Mutations in a nanobody designed against an MmcQ/YjbR family DNA-binding protein

The target was an MmcQ/YjbR family DNA-binding protein: MADDVDAIFQRLKRLTAEAGLPDVEESTSYGNPALKVGGKSFVAVKNAETIVISISLDDKEHLLEMAPDVYFQTDHYVGWPHLPVRAAVIGDEELRLRLIGAWLFRAPKKLAAGFKDQARS

The starting nanobody, numbered sequentially along its chain, was: ELQLVESGGGLVQAGGSLTVSCAASGFTLSSYQMGWSRQAPGKERELVAAIFTSGRTYYADTVKGRFTISRDNAKNTLYLQMNSLKPEDTAMYYCAKRVLDDGWPKDYWGQGTQVTVSG

Every structure and outcome described here came from computational prediction rather than measurement.

The first step made Tyr58Met/Arg98Tyr in the binder. Tyr58 in CDR2 had rested against target Val78, and Arg98 in CDR3 had hydrogen-bonded to the target backbone at Asp75 and Val78. Against the starting design, the incumbent, this variant lost heavily on predicted affinity. It had no reliable binding pose, possibly because tyrosine could not reproduce arginine's backbone bonds.

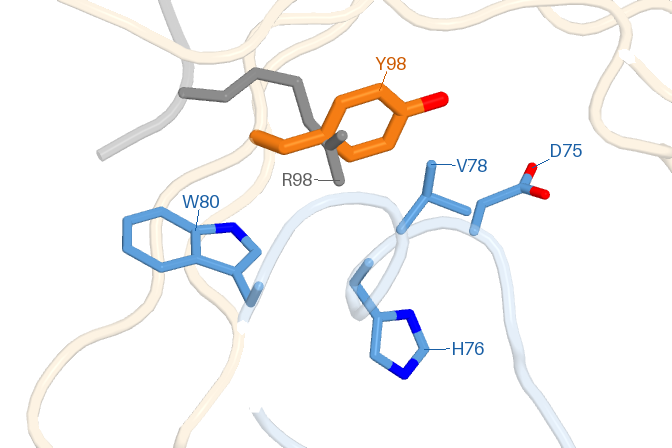
Arg98Tyr is shown with the old side chain gray, the new one orange, and target Asp75, His76, Val78 and Trp80 blue. Here and below, any dashes link polar atoms that lie close in one sampled model; some don't hold up in repeat predictions, and the text doesn't count them.

Arg98Lys/Asp101Gly changed the same arginine along with CDR3's Asp101, which had hydrogen-bonded to target Tyr30. The predicted affinity trailed the incumbent's by a wide margin, and the binder's placement was uncertain. Lysine kept the charge, so arginine's branched hydrogen-bonding group may have mattered, although losing Asp101 could also explain the result.

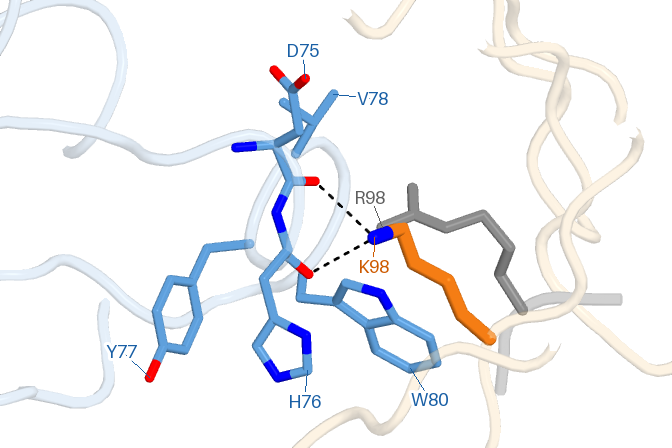
Arg98Lys is shown beside target Asp75, His76, Tyr77, Val78 and Trp80.

Gly103Ala/Pro105Ser altered two CDR3 residues whose backbones had bonded to target His82 and His76, respectively. The proline had also lain against target His76, Tyr77 and Trp80. With this pair, the binder was predicted to bind less tightly. No dependable pose emerged, perhaps because removing proline loosened the loop.

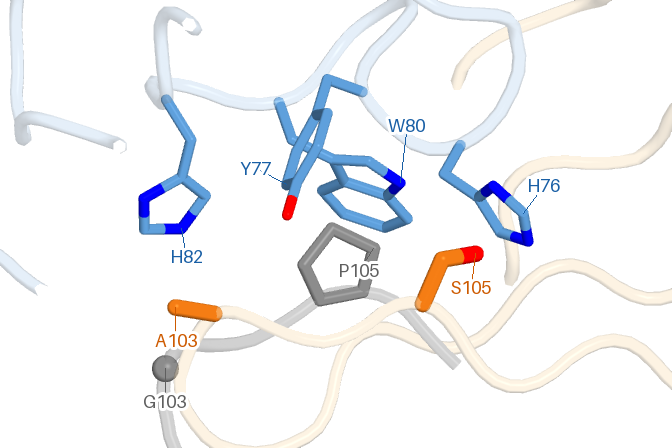
Pro105Ser and Gly103Ala are shown with target His76, Tyr77, Trp80 and His82.

Asp101Gln/Pro105Gln replaced that proline and the aspartate bonded to target Tyr30. Benchmarked against the incumbent, the variant ranked lower for predicted binding. Its contacts could not be established, but the result again fitted a need for proline's rigid ring.

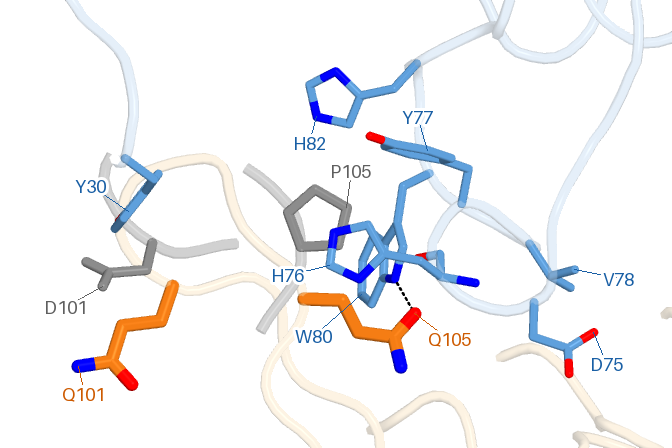
Pro105Gln and Asp101Gln are shown near target Tyr30, His76, Tyr77 and Trp80.

Val99Asp/Leu100Ile changed CDR3 beside target Trp80, which Val99 had only grazed and Leu100 had leaned on. Predicted binding was much higher, and the variant became the incumbent. Asp99 remained peripheral, while Ile100 reached target Tyr77 and His82 as well as Trp80. Binder Asp102 gained hydrogen bonds to target Ser29 and Ser41, although Gly103 lost its bond to target His82, and Trp104 lost its bond to target Ser29 and its contact with Ala44. Isoleucine's branching may have suited the aromatic patch, but Asp99 could also have helped by reshaping the loop.

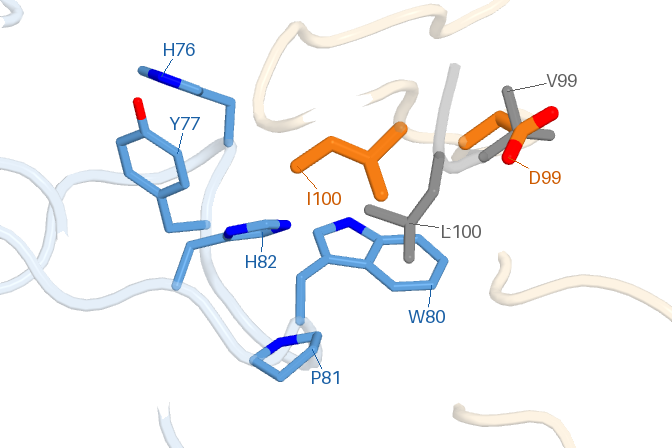
Leu100Ile and Val99Asp are shown near target Tyr77, Trp80 and His82.

Arg98Asn/Ile100Arg replaced the arginine bonded to target Asp75 and Val78 and the isoleucine on that aromatic patch. Against the new incumbent, it lost badly on predicted affinity and gave no trustworthy pose. Asparagine was plausibly too short to bridge the backbone sites, while arginine put a long, charged chain where a compact hydrophobic one had fitted.

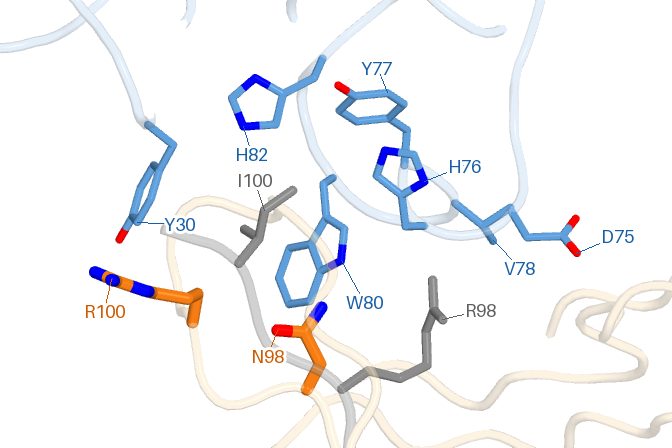
Ile100Arg and Arg98Asn are laid onto the earlier design's pose near target Asp75, Tyr77, Val78, Trp80 and His82.

Tyr58Met/Asp99Asn exchanged the ring lying on target Val78 and neutralized the aspartate at the edge of target Trp80. The computed affinity fell far short of the incumbent's, with no settled pose. Both variants carrying Met58 had fared poorly, hinting at a preference for the ring, though neither tested it alone.

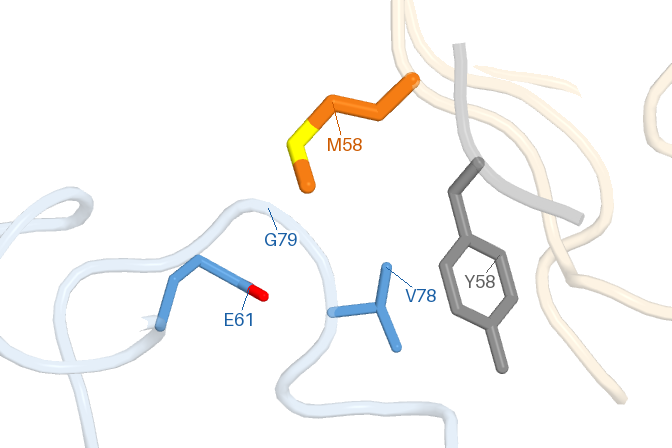
Tyr58Met is shown beside target Glu61, Val78 and Gly79.

The next step was Thr53Lys/Gly103Ile. Thr53 in CDR2 had made no lasting target contact, and Gly103 had only brushed target His76, Tyr77 and His82. The binder was predicted to bind more tightly, and both mutations passed into the incumbent. Lys53 likewise found no consistent partner, whereas Ile103 nestled against target Ser41, Val43, Ala44, Val52 and His82, with a backbone bond to Tyr77. Binder Asp102 traded its bonds to target Ser29 for packing against Lys40 and Ser41 and a backbone bond to His82, and binder Asp101 lost its packing against target Tyr30. Filling a largely hydrophobic pocket was the likeliest benefit, although the two mutations were not tested separately.

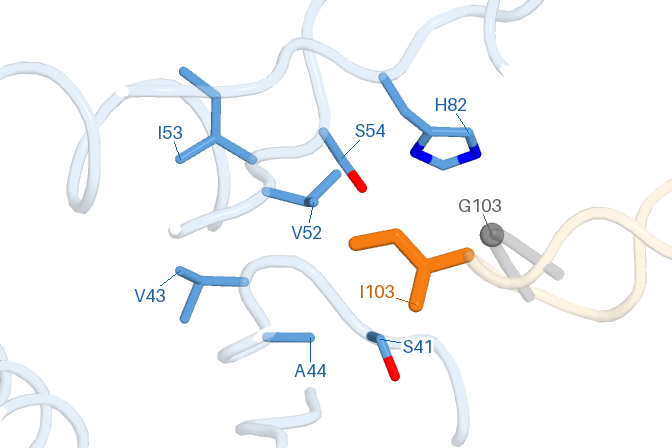
Gly103Ile is shown among target Ser41, Val43, Ala44, Val52 and His82.

Gln33Ser/Asp102Asn followed. Gln33 in CDR1 had bonded to the backbone of target Val78 and lain against Trp80, while binder Asp102 had engaged target Lys40, Ser41 and His82. The variant ranked far below the incumbent for predicted binding. Ser33 scarcely reached target Trp80, and Asn102 kept only its backbone bond to target His82. Serine was probably too short, and a neutral amide may have suited the lysine's surroundings less well than a carboxylate.

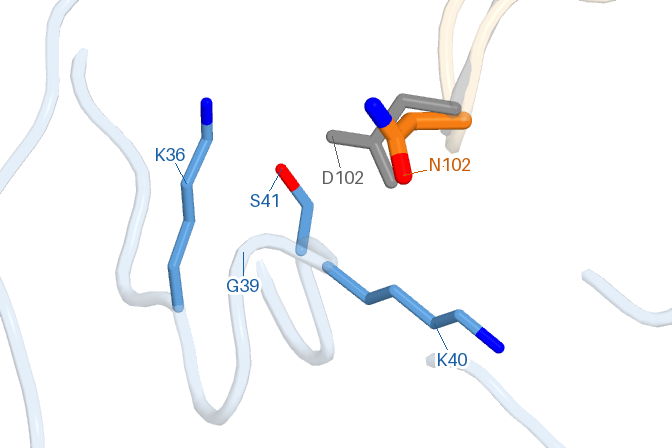
Asp102Asn is shown beside target Lys36, Gly39, Lys40 and Ser41.

Ile100Leu/Ile103Asp replaced one isoleucine that by then touched target Trp80 and His82, and another that occupied the pocket. Predicted binding was much lower. Leu100 retained only target Trp80, Asp103 abandoned the pocket contacts and engaged only target Tyr77, and Asp102 lost its packing against target Lys40 and its bonds to Ser41. New salt bridges from binder Arg56 to target Asp58 and Glu61 did not compensate. The cost of burying a charge probably kept aspartate out of the pocket.

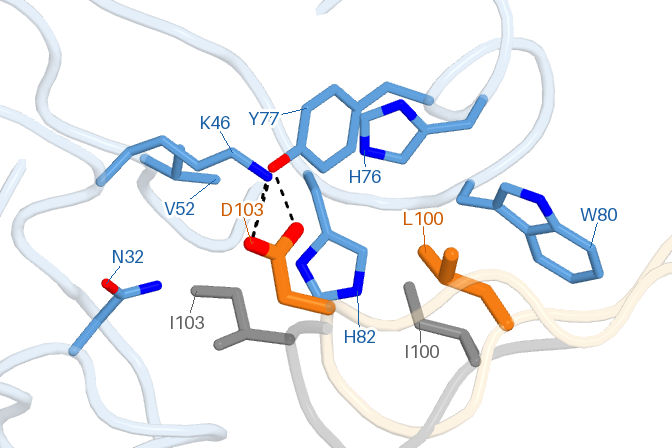
Ile103Asp and Ile100Leu are shown near target Val52, Tyr77, Trp80 and His82.

Gln33Tyr/Ile100Ser changed two residues flanking target Trp80, which had also contacted target Val78 and His82, respectively. Against the incumbent, the variant lost heavily on modelled affinity and could not be placed reliably. Tyrosine may have crowded the site, while serine offered little nonpolar surface to the target's rings.

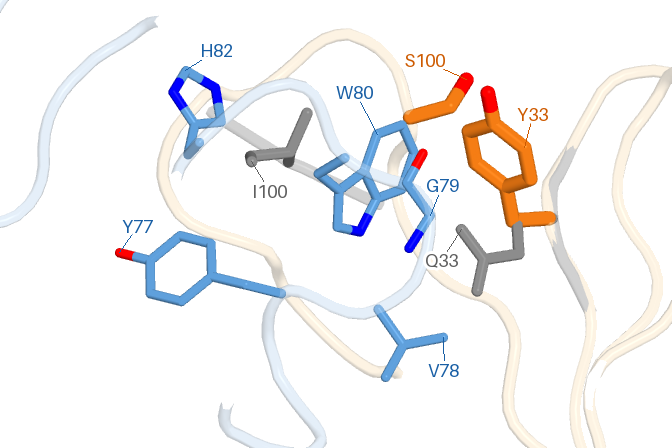
Gln33Tyr and Ile100Ser are laid onto the earlier design's pose near target Val78, Trp80 and His82.

Gln33Met/Asp101Leu put nonpolar side chains in place of those bonded to the target's Val78 backbone and Tyr30. The expected affinity lagged far behind the incumbent's. The pose was unresolved, but neither replacement could make the original hydrogen bond, which was a plausible cause.

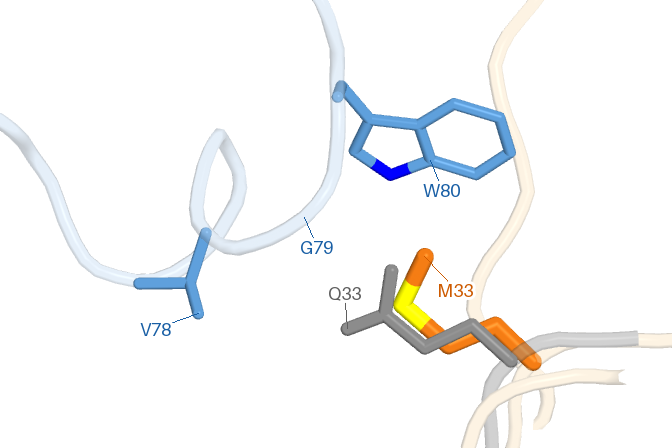
Gln33Met is shown beside target Val78, Gly79 and Trp80.

Phe52Trp/Pro105Leu enlarged a CDR2 ring that had covered target Val78 and Gly79, and replaced the proline lying against target His76 and Tyr77. The binder was predicted to bind far less tightly, and no clear pose emerged. Extra bulk at either site, or a more flexible CDR3, could have been responsible.

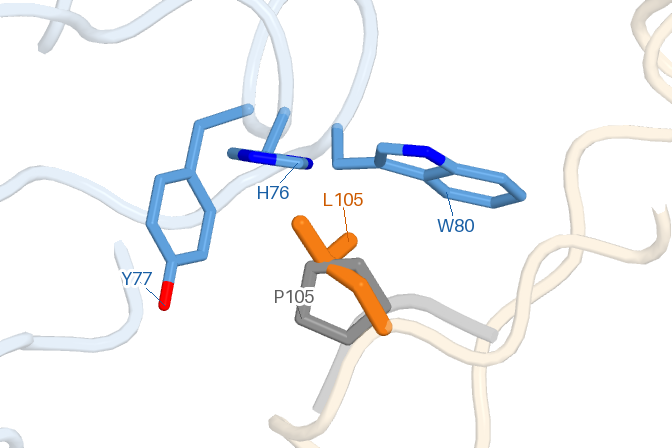
Pro105Leu is shown beside target His76, Tyr77 and Trp80.

Asp99Val/Trp104Thr restored valine at the fringe of target Trp80 and replaced a CDR3 tryptophan that had spread across target Ser29, Tyr30, Asn32 and Ala44. Compared with the incumbent, it ranked much lower for computed binding. Val99 stayed marginal, Thr104 managed only a bond to target Ser29 and contact with Tyr30, and binder Asp102 no longer pressed against target Lys40. A small polar group apparently could not replace the broad indole, though the reversion may have contributed.

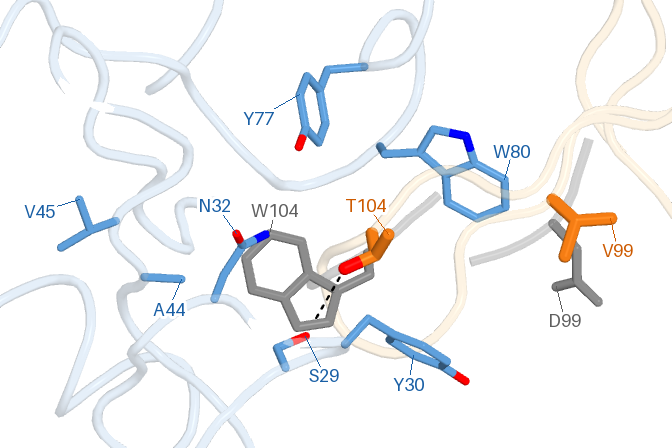
Trp104Thr and Asp99Val are shown near target Ser29, Tyr30, Asn32, Ala44 and Trp80.

Asp99Tyr/Ile103Tyr substituted tyrosine for the aspartate skimming target Trp80 and the isoleucine in the pocket. Predicted binding dropped sharply. Tyr99 gained no contacts. Tyr103 touched target Ser29, Ala44 and His82 and kept the backbone bond to Tyr77, but missed Ser41, Val43 and Val52. Binder Asp102 also lost contacts with target Lys40 and Ser41, suggesting that the ring was too large for the pocket and disturbed its neighbor.

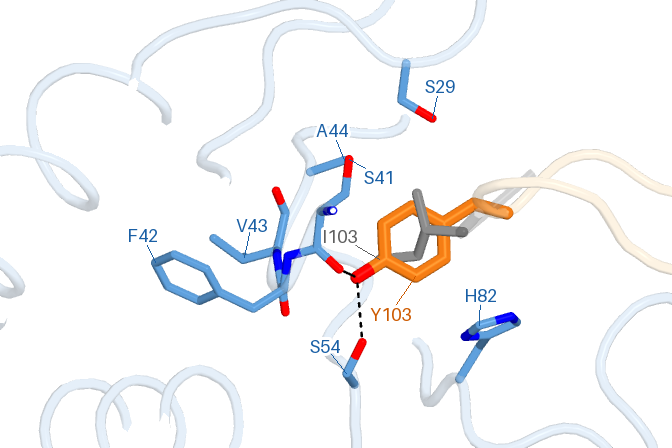
Ile103Tyr is shown among target Ser29, Ser41, Val43, Ala44 and His82.

Asp99Glu/Ile103Gly lengthened the acid near target Trp80 and returned the pocket residue to glycine. Against the incumbent, this variant lost on predicted affinity. Glu99 stayed peripheral, and Gly103 only grazed target Tyr77 and His82. Binder Asp102 regained a backbone bond to target Ser29 while losing contacts at Lys40, Ser41 and His82, and binder Arg56 paired with target Glu61. The loss was milder than in the Asp103 and Tyr103 variants, so an empty pocket may have cost less than a mismatched residue, although the accompanying mutations differed.

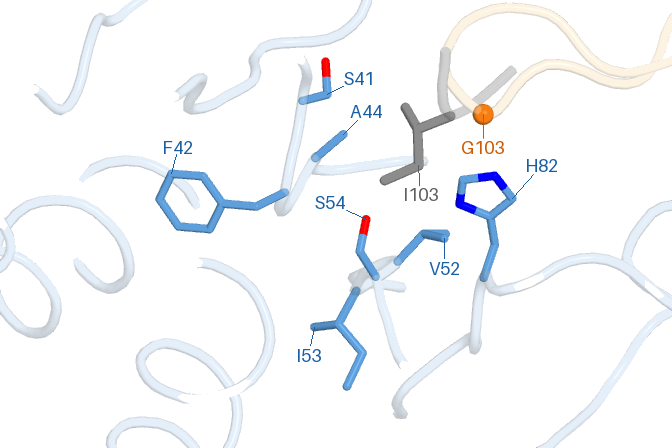
Ile103Gly is shown among target Ser41, Ala44, Val52 and His82.

The best design overall carried Thr53Lys/Val99Asp/Leu100Ile/Gly103Ile, had a confidently modelled interface, and ranked far above the start for predicted binding: ELQLVESGGGLVQAGGSLTVSCAASGFTLSSYQMGWSRQAPGKERELVAAIFKSGRTYYADTVKGRFTISRDNAKNTLYLQMNSLKPEDTAMYYCAKRDIDDIWPKDYWGQGTQVTVSG

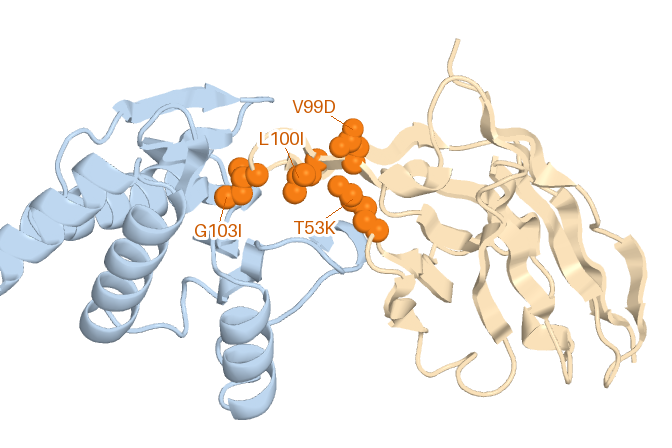
The final complex is shown with the target pale blue, the binder pale orange, and side chains differing from the start as orange spheres.

The predictions favored branched hydrophobic side chains at two CDR3 positions: Ile100 against target Trp80 and His82, and Ile103 in the pocket lined by target Val43, Ala44 and Val52. Around them they favored an acidic Asp102 by target Lys40 and Ser41, a broad Trp104 over target Ser29 and Tyr30, and a rigid Pro105 against target His76 and Tyr77. Binder Asp101 and Lys106 both bonded to target Tyr30. The target stretch from Asp75 to Trp80 was best served by hydrogen bonds from binder Gln33 and Arg98, with packing from Phe52, Tyr58 and framework Leu47. Binder Asp99 and Lys53 were retained, though their contacts explained no benefit. Because mutations always came in pairs, each preference remained an inference. On that basis, the predictions argued against a charged, aromatic or absent side chain at binder position 103, polar residues at 100, a small residue at 104, and replacing Gln33, Arg98 or Pro105.